The binder covered a mostly helical surface of the bacterial flagellar protein FliS, where a patch of leucines, isoleucines and a tyrosine was bordered by arginines and acidic side chains.

The target sequence was: MNGYQKYKENSIYSMSGPELLLLLYEEAIRRLSKAEYALEDKEYGMFEDSLLRTSRIVRYLIDILDMQQPISRDLRRIYQYLIYDISRIKAGREREKEEIGRVRRILSELKDAFDQASLKVKDTHVVQNRGILG

The starting design, a 94-residue minibinder, was: MISEEEIEELFREFIEKLEELIRNAKSPEERRKYERIRDRYIRFIESGSPRELEAYAYLLRKYRDAKGGAGSLEDMADHVEVLLDLIERARRRR

The two are predicted to dock like this:
Amino acid sequence: MNGYQKYKENSIYSMSGPELLLLLYEEAIRRLSKAEYALEDKEYGMFEDSLLRTSRIVRYLIDILDMQQPISRDLRRIYQYLIYDISRIKAGREREKEEIGRVRRILSELKDAFDQASLKVKDTHVVQNRGILG
Amino acid sequence: MISEEEIEELFREFIEKLEELIRNAKSPEERRKYERIRDRYIRFIESGSPRELEAYAYLLRKYRDAKGGAGSLEDMADHVEVLLDLIERARRRR
Repeated sequence: MNGYQKYKENSIYSMSGPELLLLLYEEAIRRLSKAEYALEDKEYGMFEDSLLRTSRIVRYLIDILDMQQPISRDLRRIYQYLIYDISRIKAGREREKEEIGRVRRILSELKDAFDQASLKVKDTHVVQNRGILG
Repeated sequence: MISEEEIEELFREFIEKLEELIRNAKSPEERRKYERIRDRYIRFIESGSPRELEAYAYLLRKYRDAKGGAGSLEDMADHVEVLLDLIERARRRR
């Protein structure tokens, strides 16, 4: 086994469930980019399939929300809005071309926020008088 | 920190739900769709590496815990397939 093969196997074996959650965001973003390129090429079958797959990922993200956490209501509203937007983009095609980028940007921001939250769990924050006790 | 026994129990739970969906399919077309998902799922749990099985189980457990058993079988089947696609995509990454 060469070094390239060994590196690939180590990468797979190192990935945790939380890291796979980040890949859901990446896959949704990739599918939106694929939908955008397909729309530009007038490949409407691929365009619609890519949007459908993006919606399935977002529905999974809704369905795994722990609704006992305070931020989950806000996240669900955002995800529901994205599903609505994706449906509108699918129906409108070229008329809604710029909205594909907006949805992708929102997903990218959510991915970055989740990634940053994961790092902050490692770095314990000091509870401040105003924000948490308040 | 999900044990092998918890993973096996979880995978069995989802097989039972996929079989229920297949039994209740409203058309031959629908039945074949869910049979394909069930067969793909079984092949994965029989051949996946320990780490892949652990990671997949983690994501299925998050879904089950969040729903408390209340989700629709159709959404569950869609999620089983979404997660299989994710694992296969991760295999292709370096």

Binder helix 3 ran past target G17, L20, L21, Y60, D63 and I64. Binder helix 4 crossed target L23, L24, I57 and Y60 and met charged target residues including E27, R53 and R56. All structures and effects on binding came from computation, and none was measured experimentally. Each step made replacements in the reference, meaning the best design up to that point.

## Step 1: R51L, H79A, V82F

Following R51L, H79A and V82F, the complex showed greatly impaired predicted binding. Binder R51 had hydrogen-bonded to the backbone of target Y13, H79 had bonded to target D63, and V82 had rested against target R56 and I57. The variant could not be placed reliably, and no single replacement could be blamed.

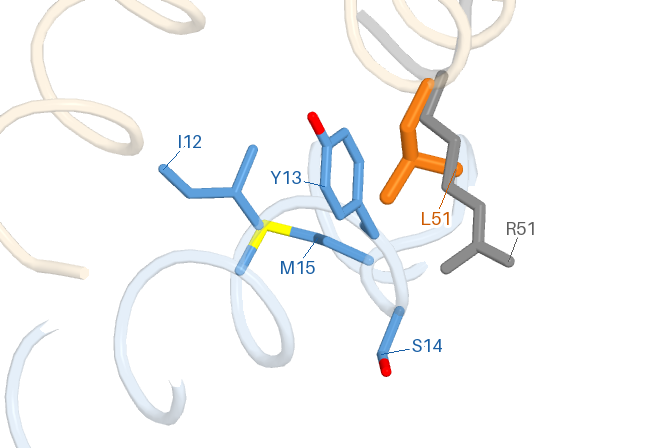
R51L is overlaid on the reference pose near target Y13 and M15, with the old side chain gray, the new one orange and target residues blue. Each close-up shows one of several predicted models, with close polar atoms joined by dashes; the text counts only contacts that most of the models share.

## Step 2: R51V

R51V, in helix 3, was classed as strongly affinity-reducing in the prediction. No dependable pose emerged. Valine is short and has no side-chain donor, so losing arginine's hydrogen bond and packing with target Y13 was a possible cause.

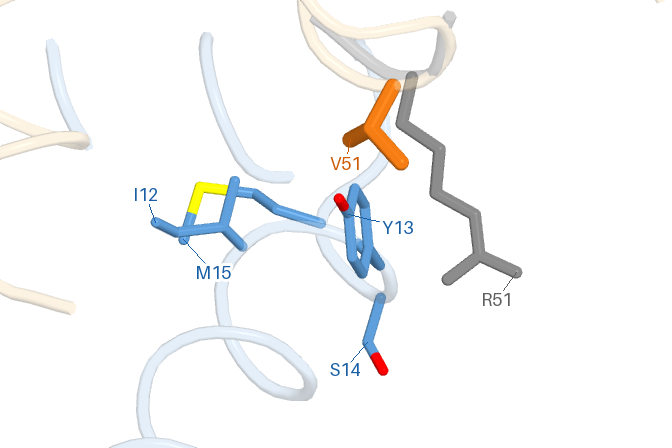
R51V is overlaid on the reference pose beside target I12 and Y13.

## Step 3: A55T

The computed effect of A55T on binding was highly unfavorable. This helix 3 alanine had nestled against target L20, and the variant found no convincing placement. The spot probably had little tolerance for a larger, branched, polar side chain.

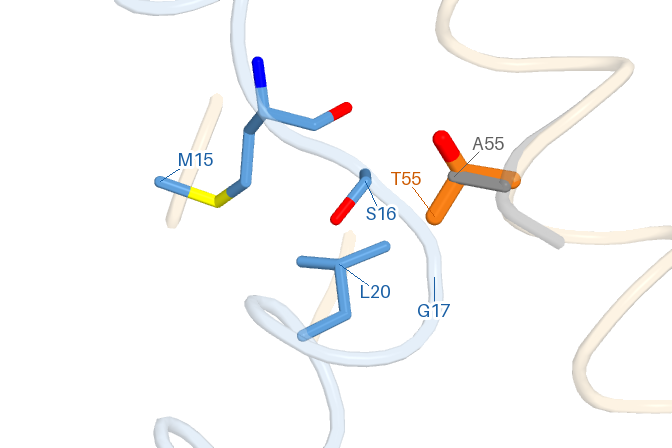
A55T is overlaid on the reference pose near target G17 and L20.

## Step 4: Y58F, L83I, R89Y

Once Y58F, L83I and R89Y were made, the binder was expected to bind far worse. Binder Y58 had covered target G17, L83 had touched target Y60, and R89 had formed a salt bridge with target E27. Tyrosine could not supply that charge, but the pose was uncertain and the three effects were inseparable.

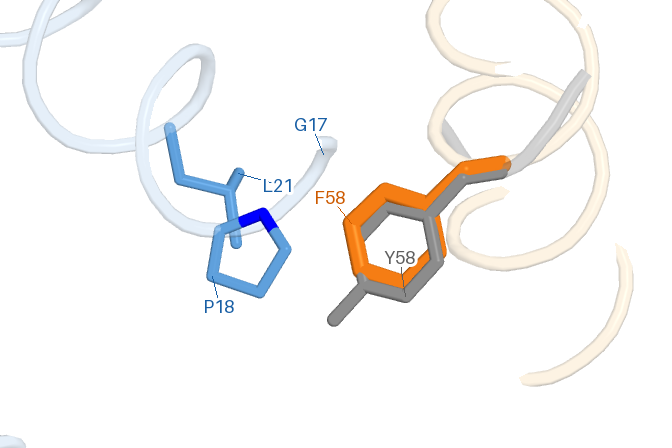
Y58F is overlaid on the reference pose near target G17, P18 and L21.

## Step 5: V82K

With V82K applied, predicted binding was sharply reduced. In helix 4, valine had sat against target R56 and I57. No trustworthy complex resulted, plausibly because lysine brought a long, positive side chain next to an arginine and a nonpolar surface.

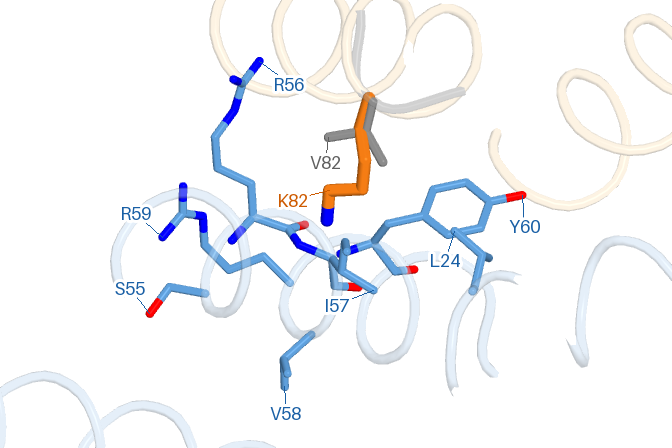
V82K is overlaid on the reference pose near target R56, I57 and Y60.

## Step 6: Y63W

Following Y63W, modelled binding was severely impaired. Tryptophan kept the helix 3 tyrosine's contact with target D63 and added a hydrogen bond to it, while binder E81 and D85 gained salt bridges to target R53 and R31, respectively. However, binder A55 lost its contact with target L20. The larger ring may have unsettled the helix, although the contacts alone did not explain so large a drop.

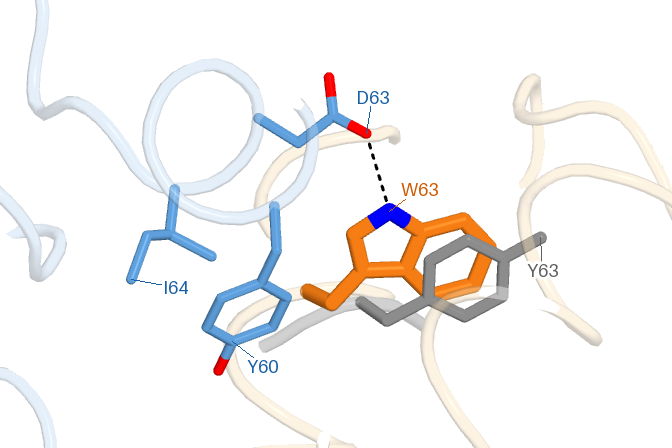
Y63W is shown with target Y60, D63 and I64.

## Step 7: Y58Q, L86R, R89K

Together, Y58Q, L86R and R89K were predicted to be strongly affinity-reducing. They removed the ring over target G17, put a charge where leucine had met target L23 and L24, and shortened the partner of target E27. The binding mode was unresolved. Burying a charge is generally costly, but L86R was not tested alone.

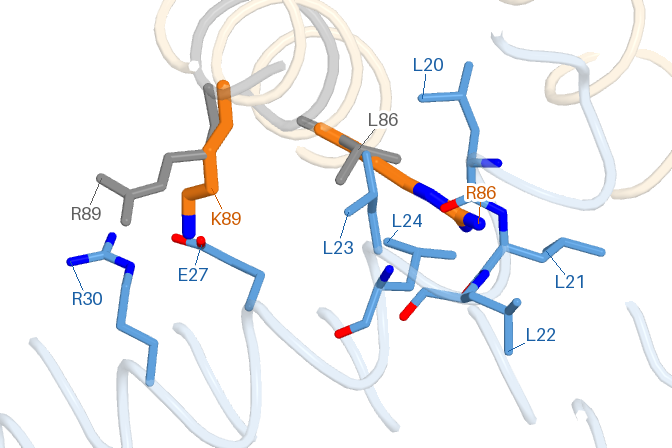
L86R and R89K are overlaid on the reference pose near target L23, L24, E27 and R30.

## Step 8: K62L, K67Q, D75R

The computed effect of K62L, K67Q and D75R on binding was favorable, and all three were carried into the new reference. In helix 3, K62 had lain against target L21 and I64, whereas leucine met target I64 and V126. Binder Q67 exchanged lysine's salt bridge with target D63 for a hydrogen bond to that residue's backbone.

In helix 4, D75 had held a negative charge near target D63. Arginine formed a salt bridge there instead, and also leaned on target R59 despite their like charges. Better charge pairing and a nonpolar partner for target I64 may both have helped, but neither was isolated.

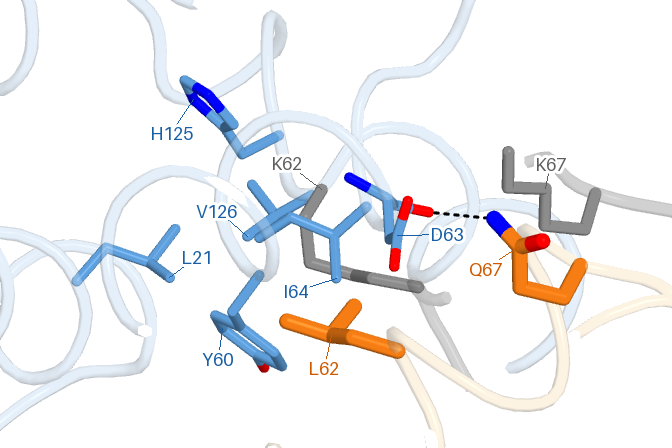
K62L and K67Q are shown with target L21, D63, I64 and V126.

## Step 9: D85G

Once D85G was made, the binder was expected to bind worse. The salt bridge to target R53 disappeared, and glycine made no lasting contact in its place. Its flexibility may also have weakened helix 4.

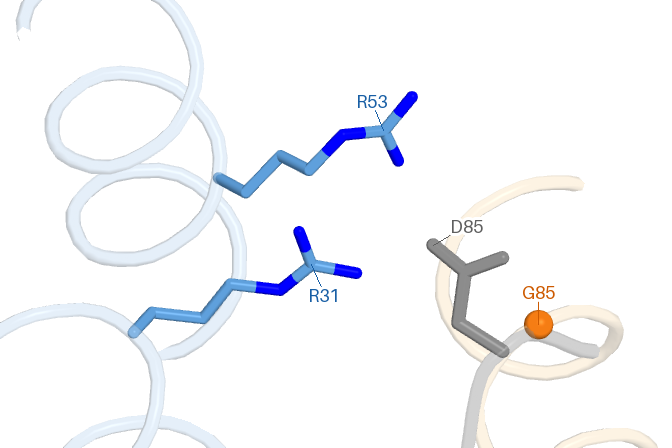
D85G is shown with target R31 and R53.

## Step 10: K33R

With K33R applied, predicted binding was enhanced, and this variant became the reference. Both lysine and arginine at this helix 2 position placed a positive charge near target R56, so the local contacts did not explain the gain. The binder shifted on the target, which may have contributed.

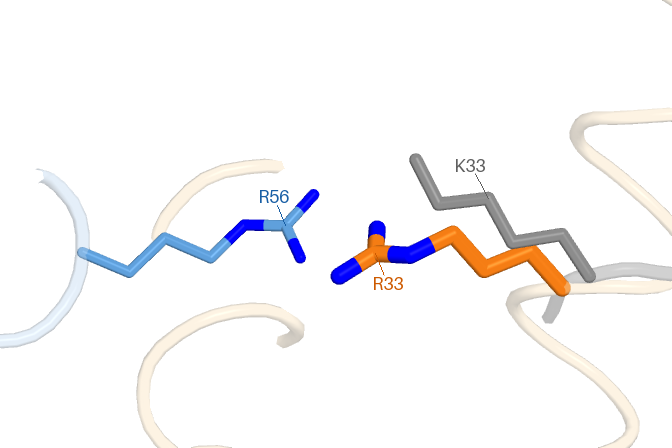
K33R is shown with target R56.

## Step 11: L21A, Y58F, L83I

Following L21A, Y58F and L83I, the complex showed much poorer computed binding. Binder position 21, in helix 1, had no persistent target contact before or after. Binder F58 kept target G17 and added target L20, I83 stayed on target Y60, and E81 gained a salt bridge to target R53. These contacts left the loss unexplained, though disturbed packing within the binder was possible.

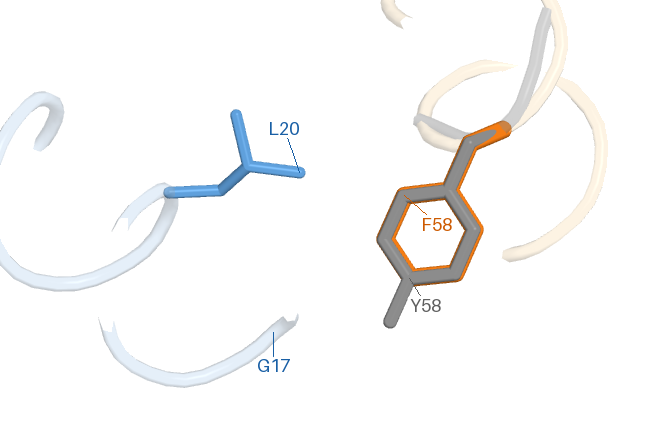
Y58F is shown near target G17 and L20, with the old binder laid onto the new pose.

## Step 12: R33Y, L59M, L83D

The prediction classed R33Y, L59M and L83D as strongly affinity-reducing in combination. Binder Y33 replaced a like-charge approach to target R56 with a hydrogen bond, and D83 added one to target Y60. However, M59 touched target M15, giving up leucine's packing with target L20 and Y60 and its backbone bond to the latter.

As the pose moved, binder V82 reached target Y60 and L86 reached target E27, while H79 left target R59. Removing both leucines around target Y60 may have outweighed the new contacts.

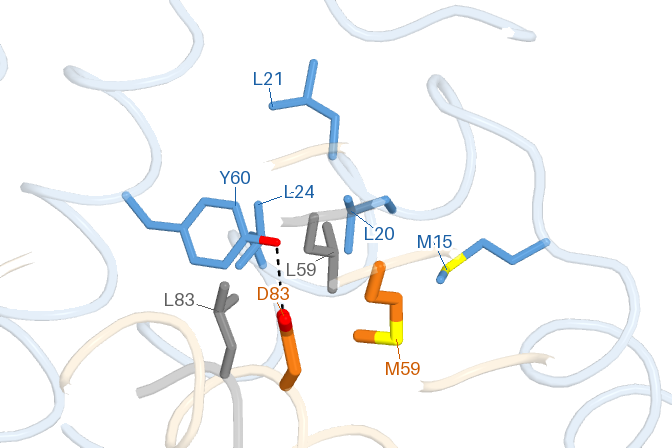
L59M and L83D are shown with target M15, L20 and Y60.

## Step 13: L83M

The modelled effect of L83M on binding was highly unfavorable. This helix 4 leucine had pressed against target Y60, and the variant had no reliable pose. Since methionine is also nonpolar, leucine's shape probably mattered as well as its hydrophobicity.

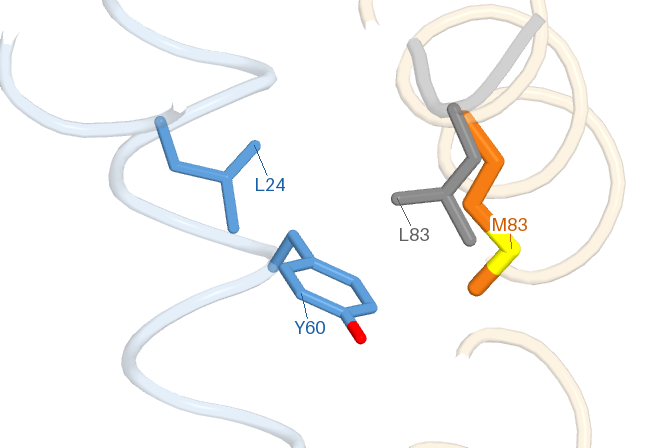
L83M is overlaid on the reference pose near target L24 and Y60.

## Step 14: Y63A

Once Y63A was made, the binder was predicted to bind far worse. Tyrosine had rested on target D63, whereas alanine met target Y60 in a shifted pose. Binder Y58, L59 and A66 lost their packing with target G17, Y60 and I64, respectively. Instead, binder Y58 reached target I132, and L62 reached target V126 and V127. Taken with Y63W, this suggested that tyrosine's size helped seat helix 3.

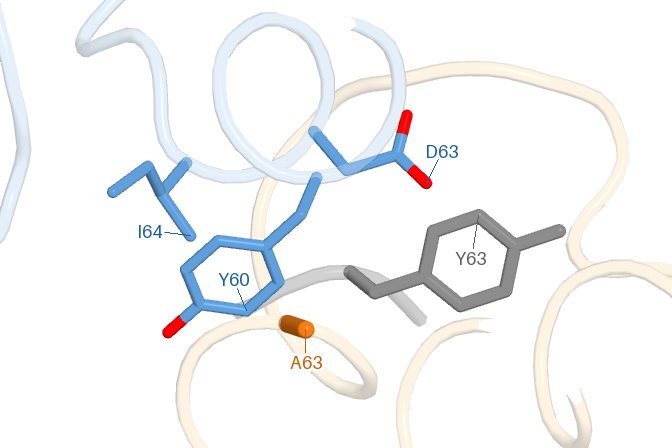
Y63A is shown with target Y60, D63 and I64.

## Step 15: L62Y

With L62Y applied, expected binding was greatly reduced. Tyrosine touched target I64 as leucine had, but the binder moved. The bulkier ring may have forced a poorer fit, though the contact itself gave no clear explanation.

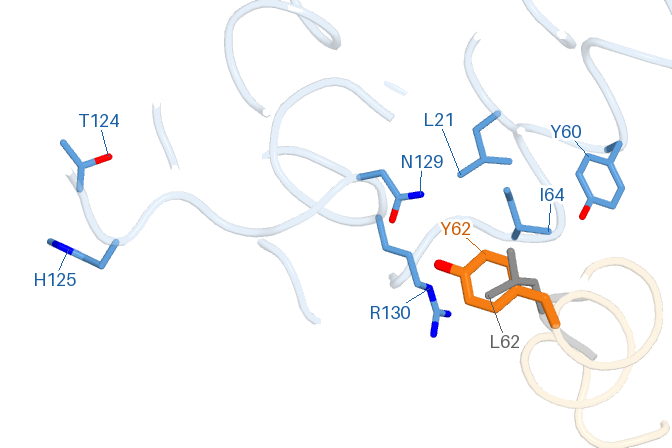
L62Y is shown with target L21, Y60 and I64.

## Step 16: R51I, Y58Q, D78Q

Following R51I, Y58Q and D78Q, predicted binding was badly impaired. Binder R51 no longer had a stable target contact in the reference, but Y58 covered target G17 and D78, in helix 4, formed a salt bridge with target R56. Losing the ring or the charge could have mattered, but the variant's placement was too uncertain to tell.

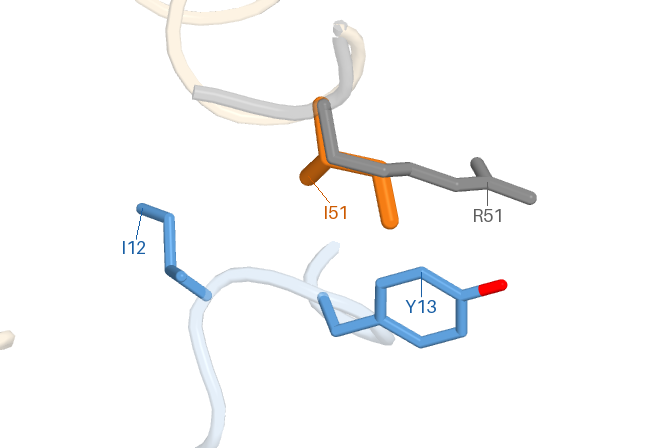
R51I is overlaid on the reference pose near target I12 and Y13.

## Step 17: L59K, D78N, R94M

As a set, L59K, D78N and R94M were computed to be strongly affinity-reducing. Lysine put a charge where leucine had met target L20 and Y60, and asparagine neutralized a partner of target R56. Either seemed a likelier cause than replacing the binder's terminal R94, which had no consistent contact, but no credible pose was available to check.

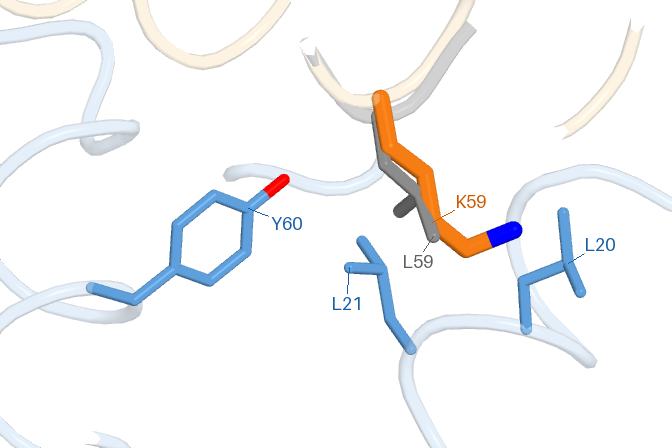
L59K is overlaid on the reference pose near target L20, L21 and Y60.

## Step 18: A55T, R75D, R89Y

The predicted effect of A55T, R75D and R89Y on binding was very unfavorable. The replacements enlarged the side chain facing target L20 and removed positive partners of target D63 and E27. No well-defined complex emerged. A55T had been damaging alone, so this step revealed little about the other two.

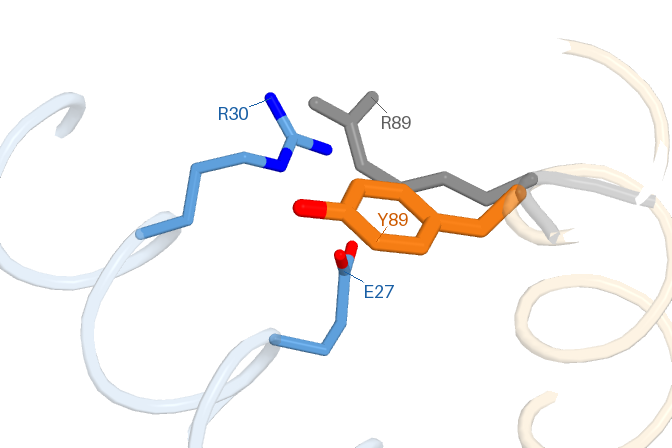
R89Y is overlaid on the reference pose near target E27 and R30.

## Step 19: Y58F, R75D, H79F

Once Y58F, R75D and H79F were made, the binder was expected to bind much worse. The ring over target G17 lost its hydroxyl, and the side chains that had given target D63 a salt bridge and a hydrogen bond became acidic and nonpolar, respectively. Poorer pairing with that aspartate was a plausible cause, but the variant could not be positioned with confidence.

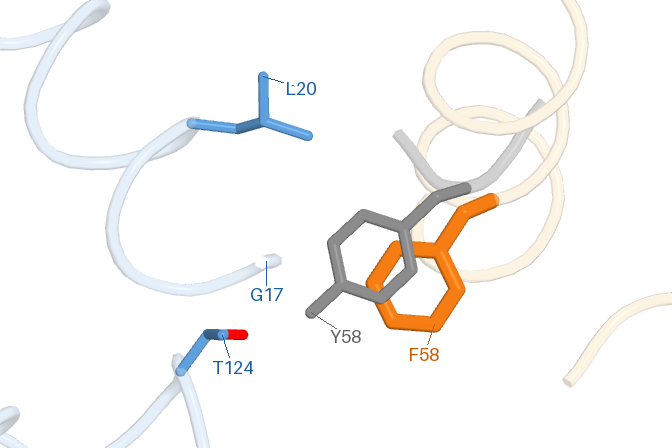
Y58F is overlaid on the reference pose near target G17, L20 and T124.

## The resulting design and the target's preferences

The best design was the reference from step 10, which carried K33R, K62L, K67Q and D75R. Its interface was modelled with confidence, and it was predicted to bind far better than the start.

Its sequence was: MISEEEIEELFREFIEKLEELIRNAKSPEERRRYERIRDRYIRFIESGSPRELEAYAYLLRLYRDAQGGAGSLERMADHVEVLLDLIERARRRR

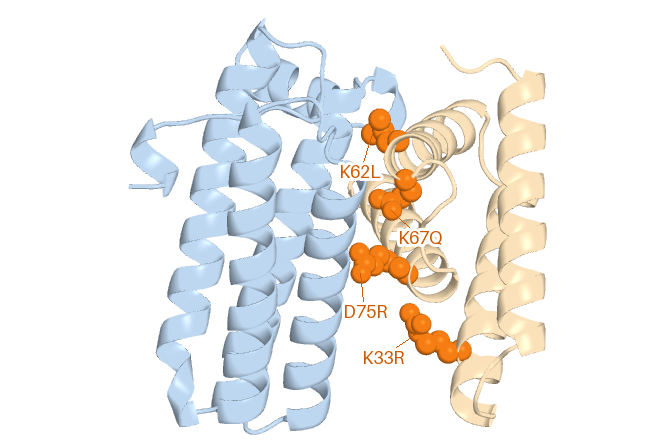
The whole final complex is shown with the target pale blue, the binder pale orange and the side chains that differ from the start as orange spheres.

The predictions favored a closely fitted nonpolar center. Binder helix 3 offered a small A55 to target L20, L59 to target L20 and Y60, and L62 and A66 to target I64. Helix 4 set V82 against target R56 and I57, L83 against target Y60, and L86 against target L23 and L24. At binder position 63, tyrosine was preferred to both tryptophan and alanine. Every variant that altered Y58, over target G17, fared poorly, although it was never altered alone.

Around that center, the predictions favored complementary polar groups: acidic binder D78, E81 and D85 facing target R56 and R53, binder R89 and R93 facing target E27 and E26, and binder Q67, R75 and H79 around target D63. Of these, only D85 was tested singly. Arginine was also preferred to lysine at binder position 33, for no evident local reason. The results argued against putting charge in the center, enlarging binder positions 55 or 62, reshaping L83, removing the acid at 85, or accepting extra polar contacts at the expense of packing on target L20 and Y60.